# Side-chain swaps in a minibinder against a bacterial PocR domain-containing protein

A helical tyrosine, flanked by phenylalanines and acidic residues, marked the binding site on the target, a bacterial PocR domain-containing protein. Every structure and binding effect described here was predicted by computation, and none was measured.

Target sequence: MLLEPDLVSCYFFNSFIWLLTECNDKGAPMKLTDILSVEQWIELEKDIHKKSGLNPTVYDTHGVSITRTTTWPNRLCPEIKAIPKGQTFICSTAHQNIAGAAQRSRKPVVDSCDAGMLKIVVPIYINDTFVGAAGGCGLLLEGGEVESFYVSKTLGVDEEKITELAQSVPVLSAEKAWSVADFIKERLDFIVNDYLKKG

Starting binder sequence: MTLLERLKRLLRRIERRKRILAQKANPDEPPIFNTDEIYYDEDDEDLYDLDNPDDQQMLIDKEMIRLIRAKIEEVEAELAQ

Computed backbone of the complex, before any changes:
């Protein structure tokens, strides 16, 4: 006898329309913690960091970290996130744009935040349902530069100080950045496929 | 990439974001591609909620576009010397 997956399709109300989506065994839309525990998602983040040097993150569908851990590879990003305008208008803005592109294409995206730093986002799908993303940030692509003028004006911090902090940002080749994106994609595919077989 | 090239790229990115925010606010209206045609009265605080992230982003994008354009003019003038 073949075991049925735990996934069920259901309708739920979103933005004034009913949508057919994947739901968990409680009849709610699928979420990342239905797939792995928070601790197991943290292990994925650790592996991403080991592979790349990125500050790794696993995001829910709203762009919120589900692990709430950070591993900063530089001294600039902590300063940006410590100021509300920096967190909102640089970090969260970059995620909304880049994760949106990843969701629409269903493929990894390698791009940069408005401060000029590398951001990788790999979308996570259960069948046709977007359930979140994994990736990381905090490095520079080879040939890239920190946008010190923009960061200075956004934060209200002297450009000279931003330029000094920018010296702490490690560099990664474009080839390596795509290798990291592919690594994340392969790990997520394994996680999703393993979940669907068990479920 | 030169400073001028980076500033122009950043300007285009922010202008695109402003168009997206304007379309989001008026989803039934045709898109406005020229960002200078997007009305936003920064002196009338009753028109927007400063706790709303989209309104905050629109205000910041307007100011950053102004500052980046001014910086581009400064850099172009220096290169023309």
């Amino acid at each position: 006898m073949l075991l049925e997956p735990d996934l069920v399709s259901c309708y739920f109300f979103n933005s004034f329309i009913w949508l057919l989506t994947e739901c968990n065994d409680k009849g709610a839309p699928m979420k990342l913690t239905d797939i792995l525990s928070v601790e197991q998602w943290i292990e994925l983040e650790k592996d991403i960091h080991k592979k790349s040097g990125l500050n790794p993150t696993v995001y829910d569908t709203h762009g919120v970290s589900i692990t709430r851990t950070t591993t900063w590879p530089n001294r600039l990003c902590p300063e940006i996130k410590a100021i509300p305008k920096g967190q909102t208008f640089i970090c969260s803005t970059a995620h909304q744009n880049i994760a949106g592109a990843a969701q629409r294409s269903r493929k990894p995206v390698v791009d940069s935040c408005d401060a000029g730093m590398l951001k990788i986002v790999v979308p996570i799908y259960i069948n046709d349902t977007f359930v979140g993303a994994a990736g990381g940030c905090g490095l520079l692509l080879e040939g890239g530069e920190v946008e010190s003028f923009y960061v200075s004006k956004t934060l209200g911090v002297d450009e000279e100080k931003i330029t000094e902090l920018a010296q702490s940002v490690p560099v990664l080749s474009a080839e390596k950045a795509w290798s990291v994106a592919d690594f994340i994609k392969e790990r997520l595919d394994f996680i999703v496929n393993d979940y669907l077989k068990k479920g | 990439m030169t400073l001028l090239e980076r500033l122009k790229r950043l300007l285009r990115r922010i202008e695109r974001r402003k168009r997206i925010l304007a379309q989001k606010a008026n989803p039934d209206e045709p898109p406005i591609f020229n960002t200078d045609e997007i009305y936003y009265d920064e002196d009338d605080e009753d028109l927007y909620d400063l706790d709303n992230p989209d309104d905050q982003q629109m205000l910041i994008d307007k100011e950053m576009i102004r500052l980046i354009r001014a910086k581009i003019e400064e850099v172009e003038a220096e290169l023309a010397q």

Both contacting helices of the 81-residue binder met this tyrosine, target Tyr150. Helix 1 also presented arginines to target Asp111, Asp114, Glu145 and Glu147, while helix 3 lay along target Phe89, Thr93, Phe149 and Lys153. All swaps were in the binder, and each variant was built from and compared with the incumbent, the best design so far.

## p.Arg13Asn + p.Leu67Gln

Arg13 formed salt bridges with target Asp111 and Asp114 and hydrogen bonds with Ser112 and the Cys113 backbone; Leu67 rested against target Lys153. The variant was less likely to bind, by the model. No reliable pose emerged, so the lost charge and the lost hydrophobic contact both remained possible causes.

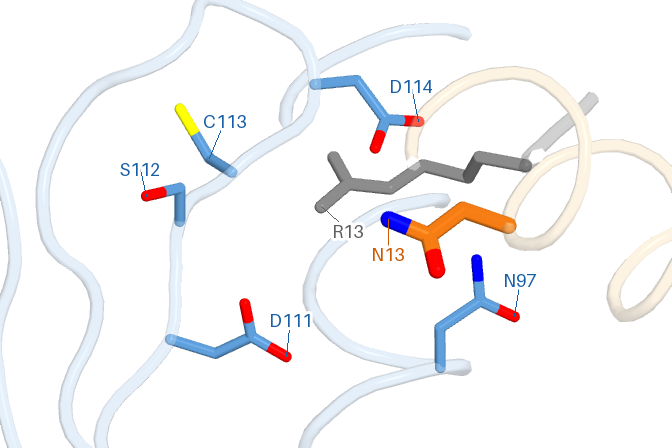
The p.Arg13Asn swap, with the old side chain gray, the new one orange, and target residues including Asp111, Ser112 and Asp114 blue. Dashes in these pictures mark polar contacts in a single prediction; the discussion ignores those that don't recur across predictions.

## p.Arg6Met + p.Arg17Ala

On helix 1, Arg6 paired with target Glu145 and Glu147, and Arg17 with target Asp114. Replacing both was expected to give a weaker binder. The complex could not be modelled with confidence, but neither neutral replacement could have kept a salt bridge to these acidic loops.

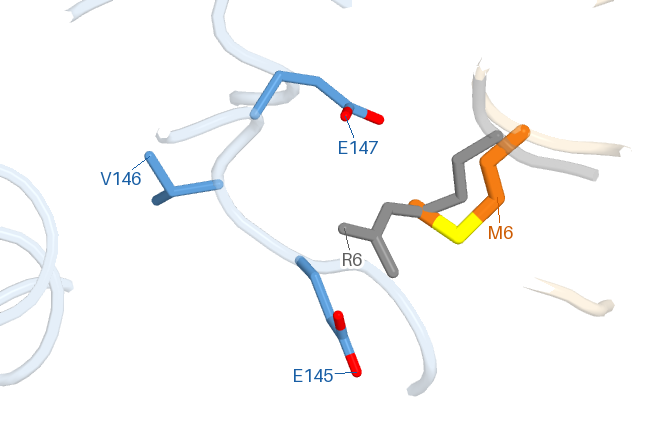
The p.Arg6Met swap, overlaid on the incumbent's pose near target Glu145 and Glu147.

## p.Met64Trp

Met64, on helix 3, lay against target Tyr150 and Lys153. With tryptophan there, the design was expected to be a weaker binder. Its placement was uncertain; the rigid indole may have been too bulky for a space that accommodated a flexible chain.

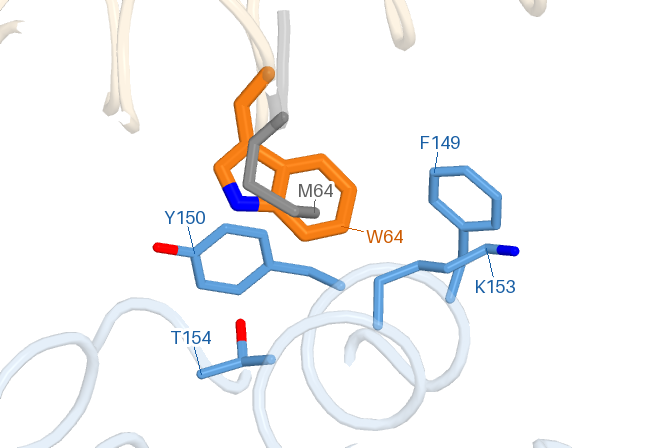
The p.Met64Trp swap beside target Tyr150 and Lys153.

## p.Met64Lys + p.Leu67Ile

Met64 and Leu67 both touched target Lys153, and Met64 also met Tyr150. This variant was expected to be a stronger binder and became the incumbent.

In a shifted pose, Lys64 packed against target Phe89 and Tyr150, hydrogen-bonded to Thr93 and the Phe89 backbone, and formed a salt bridge with Asp114. Ile67 touched target Phe149 and Lys153. Binder Arg13 lost its bridge to Asp114, and Ile14 left Tyr150. Lysine's polar contacts may have outweighed those losses, although neither swap was tested alone here.

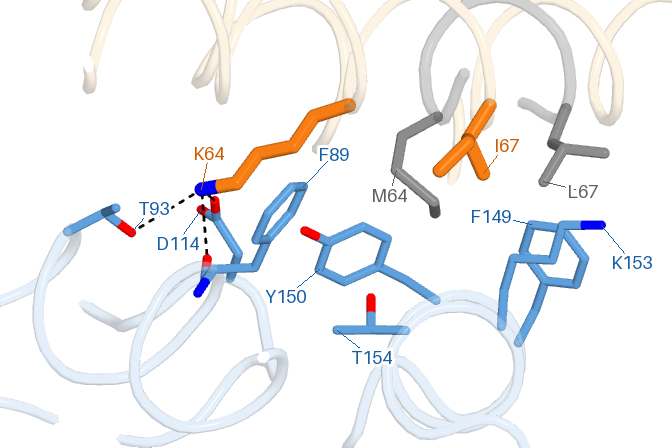
The p.Met64Lys + p.Leu67Ile swaps among target Phe89, Asp114, Phe149, Tyr150 and Lys153.

## p.Ile67Met

Ile67 sat against target Phe149 and Lys153. Methionine left the design about as likely to bind, by the model, and the incumbent stayed. Met67 kept Lys153 and traded Phe149 for Phe89, while binder Leu7 reached Phe149. The position appeared to tolerate different hydrophobic chains of similar size.

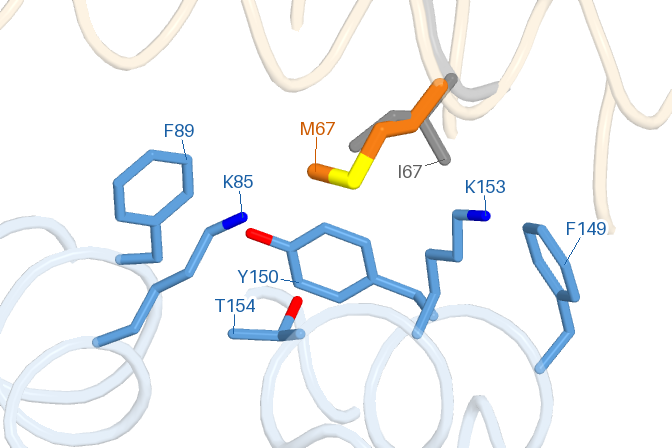
The p.Ile67Met swap with target Phe89, Phe149 and Lys153.

## p.Asp54Thr + p.Gln57Ser

Early in helix 3, Asp54 hydrogen-bonded to target Gln96 and Gln57 touched target Thr93. The variant was far less likely to bind, by the model, and had no dependable pose. The shorter side chains may have fallen short of the target helix, though their effects could not be separated.

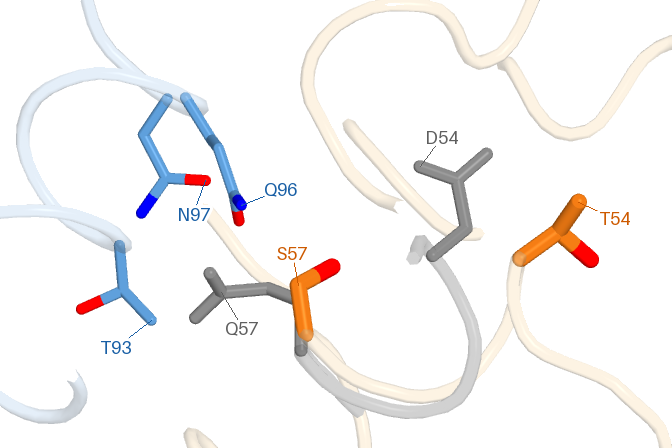
The p.Asp54Thr + p.Gln57Ser swaps near target Thr93, Gln96 and Asn97.

## p.Ile60His + p.Ile67Leu

Ile60 contacted target Phe89, and Ile67 contacted target Phe149 and Lys153. The result was expected to be a much stronger binder, and both swaps were carried forward.

His60 retained Phe89, reached target Thr154 and hydrogen-bonded to Tyr150, whereas the restored Leu67 touched only Lys153. Binder Arg13 regained Asp114, Ile14 returned to Tyr150, and Arg17 moved from target Asn97 to Thr93. Histidine plausibly suited this spot because its ring could both pack and hydrogen-bond, but this variant alone could not apportion the gain.

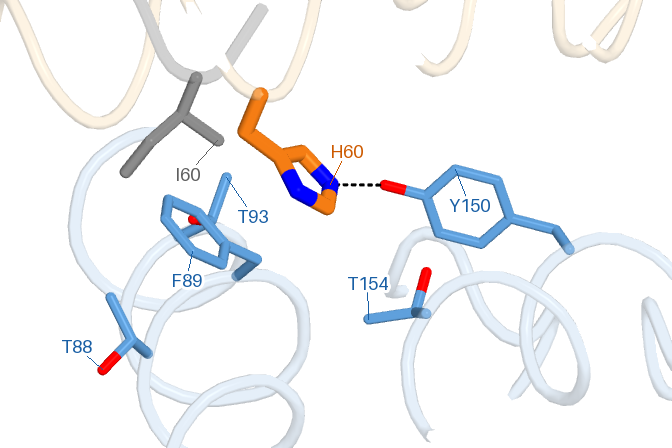
The p.Ile60His swap among target Phe89, Tyr150 and Thr154.

## p.Arg6Glu + p.Arg17Lys

Arg6 bridged to target Glu145 and Glu147, while Arg17 touched target Thr93 and paired with Asp114. By the model, the variant was far less likely to bind. No trustworthy pose was obtained. Glu6 was probably repelled by the target glutamates, and lysine may have lacked arginine's reach.

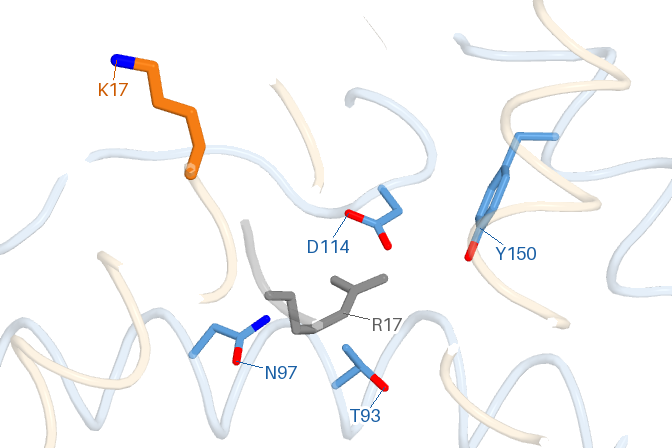
The p.Arg17Lys swap, overlaid on the incumbent's pose near target Thr93 and Asp114.

## p.Lys71Phe

Lys71, farther along helix 3, leaned on target Phe149. Phenylalanine was expected to make a much weaker binder. Without a reliable pose, contacts could not explain the loss, but an aromatic neighbor was evidently not enough to favor a ring here.

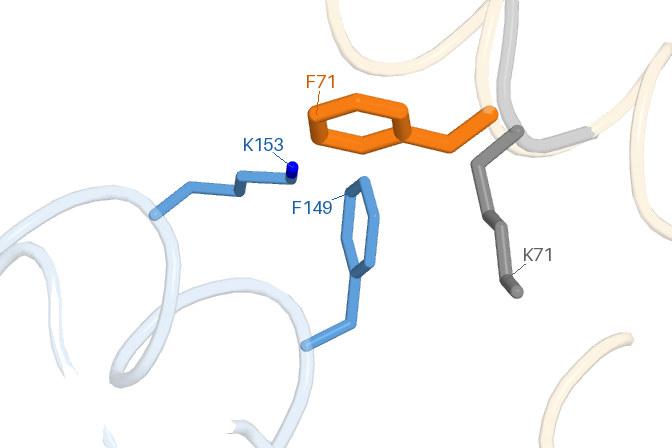
The p.Lys71Phe swap, overlaid on the incumbent's pose beside target Phe149 and Lys153.

## p.Arg17Tyr

Arg17 lay across target Thr93 and formed a salt bridge with Asp114. The tyrosine variant was far less likely to bind, by the model. It could not be placed confidently, and the likely cost was exchanging a charge partner for a bulky neutral ring.

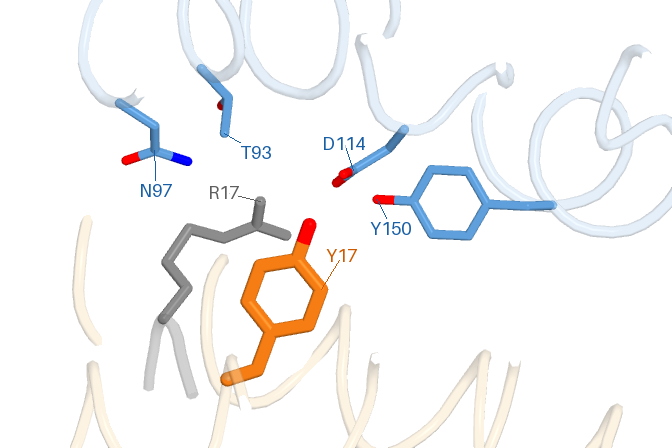
The p.Arg17Tyr swap, overlaid on the incumbent's pose near target Thr93, Asn97 and Asp114.

## p.Arg13Leu + p.Lys64Val

Arg13 engaged target Asp111, Asp114 and the Ser112 backbone; in this incumbent, Lys64 rested on target Tyr150, Lys153 and Thr154. The variant was expected to be a much weaker binder. Leu13 made no lasting target contact, and Val64 kept only Tyr150. Lost charge pairing and reduced packing could each have contributed.

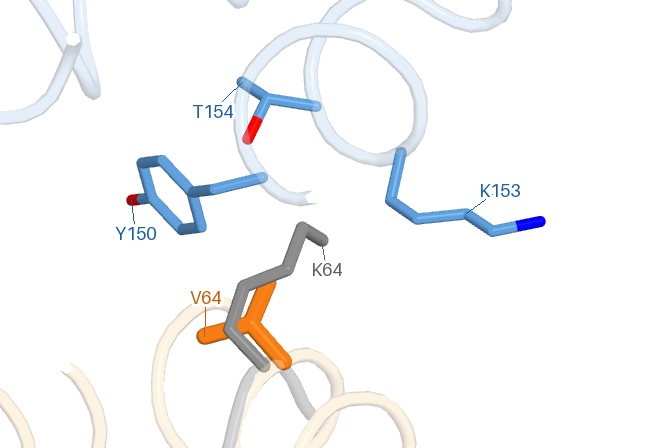
The p.Lys64Val swap with target Tyr150, Lys153 and Thr154.

## p.Asn34Asp + p.His60Ile

Asn34, in a binder loop, had no stable target contact, whereas His60 touched target Phe89 and Thr154 and hydrogen-bonded to Tyr150. Together the swaps made the design far less likely to bind, by the model. The pose shifted, Asp34 stayed unengaged, and Ile60 retained only Phe89. Losing histidine's contacts was the likelier cause, though an effect of the added charge was not excluded.

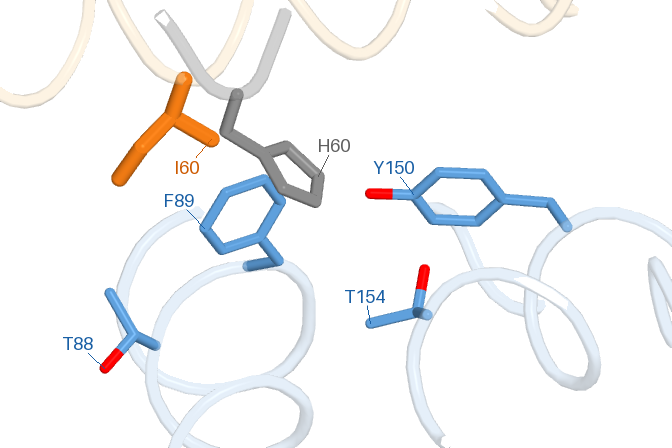
The p.His60Ile swap beside target Phe89, Tyr150 and Thr154.

## p.Arg13Lys

Arg13 spanned target Asp111 and Asp114 and bonded to the Ser112 backbone. Lysine was expected to give a much weaker binder. Lys13 held Asp111 and Ser112 but not Asp114, and in the altered pose binder His60 lost Tyr150 and Thr154. Charge alone seemed insufficient; arginine's broad guanidinium group was probably needed to link the aspartates.

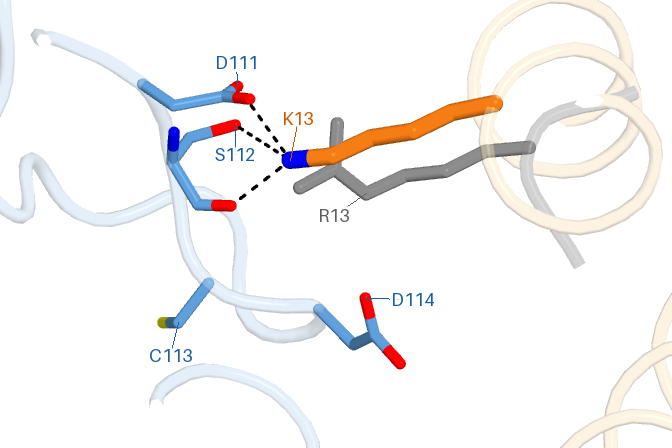
The p.Arg13Lys swap with target Asp111, Ser112, Cys113 and Asp114.

## p.Lys64Met

Lys64 contacted target Tyr150, Lys153 and Thr154. With methionine restored, the design was expected to be a stronger binder, and it became the incumbent. Met64 packed against Tyr150 and Lys153, so no added contact explained the gain. Lysine had already lost its earlier bridge to Asp114, and a neutral chain probably avoided holding an unpaired charge beside target Lys153.

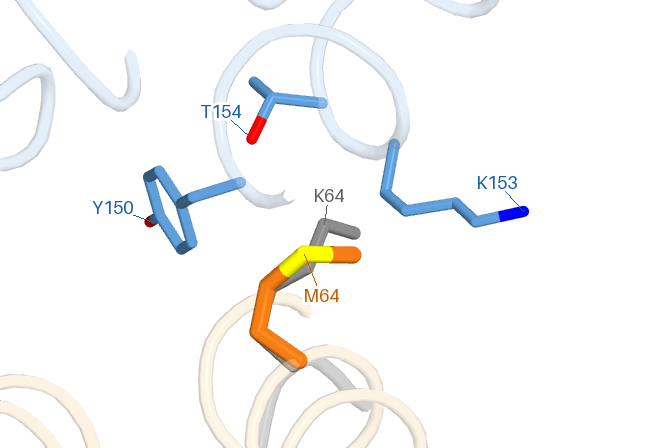
The p.Lys64Met swap beside target Tyr150, Lys153 and Thr154.

## p.Ile14Arg + p.Gln57Phe

Ile14 packed against target Tyr150; Gln57 touched target Phe89 and hydrogen-bonded to Thr93. By the model, this variant was far less likely to bind. Arg14 bonded to Tyr150 and paired with Asp114, while binder Arg17 lost both Asp114 and Thr93. Phe57 met target Thr88 and Phe89 but gave up the hydrogen bond. Competition between arginines, the missing bond, or both may have been responsible.

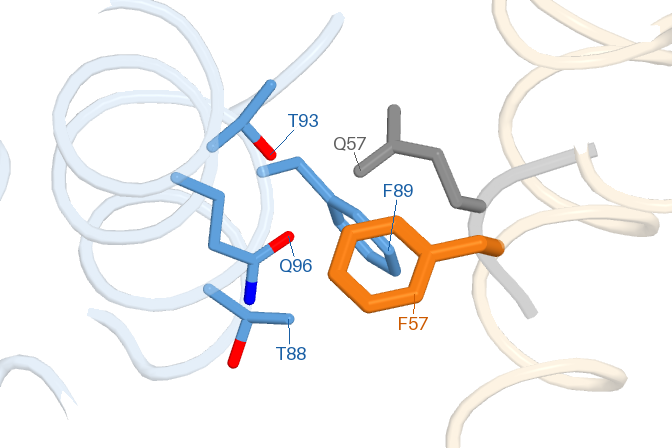
The p.Gln57Phe swap near target Thr88, Phe89 and Thr93.

## p.Arg17Tyr in the Met64 incumbent

Arg17 still touched target Thr93 and paired with Asp114. In this background too, the tyrosine variant was expected to be a much weaker binder. Tyr17 found no steady partner, the pose moved, and binder Arg6 and Leu10 lost target Glu145 and Asp114, respectively. This suggested that Arg17 helped to position helix 1 as a whole.

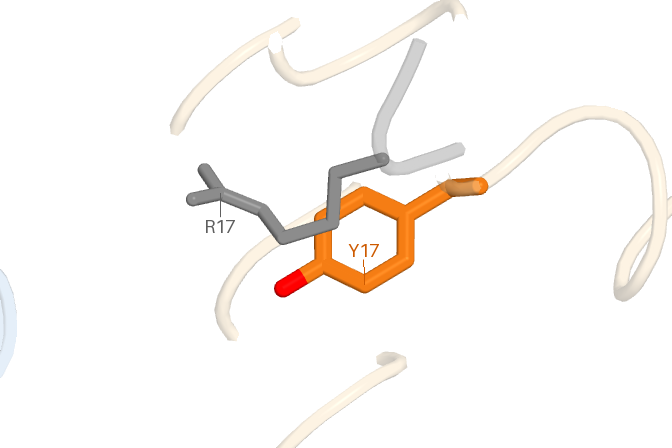
The p.Arg17Tyr swap, with the incumbent overlaid on the new pose and no target residue near enough to draw.

## The best design and what the target favored

Best binder sequence: MTLLERLKRLLRRIERRKRILAQKANPDEPPIFNTDEIYYDEDDEDLYDLDNPDDQQMLHDKEMIRLIRAKIEEVEAELAQ

This design had a confidently predicted interface and was expected to be a much stronger binder than the start. Because positions 64 and 67 had reverted, it differed only by p.Ile60His, which isolated that swap as the source of the net gain.

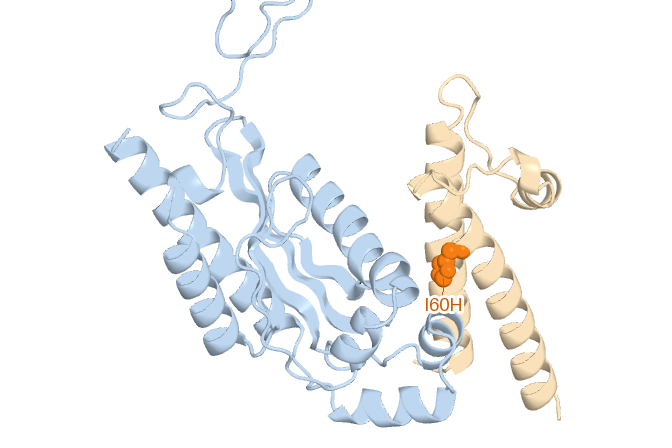
The whole final complex, with the target pale blue, the binder pale orange and the p.Ile60His side chain as orange spheres.

On helix 1, the predictions favored arginine at positions 13 and 17, facing the target aspartates, and probably at position 6, facing Glu145 and Glu147. Leu10 and Ile14 supplied hydrophobic packing against target Tyr150. On helix 3, they favored histidine at 60 to touch Phe89 and hydrogen-bond to Tyr150, accompanied by flexible, neutral methionine at 64. Position 67 accepted medium-sized hydrophobic chains, while Lys71 and, less certainly, Asp54 and Gln57 were best retained.

The predictions argued against replacing the arginines, even with lysine at 13, and against large aromatic rings at 17, 64 or 71. More tentatively, they disfavored crowding target Asp114 with another arginine at 14.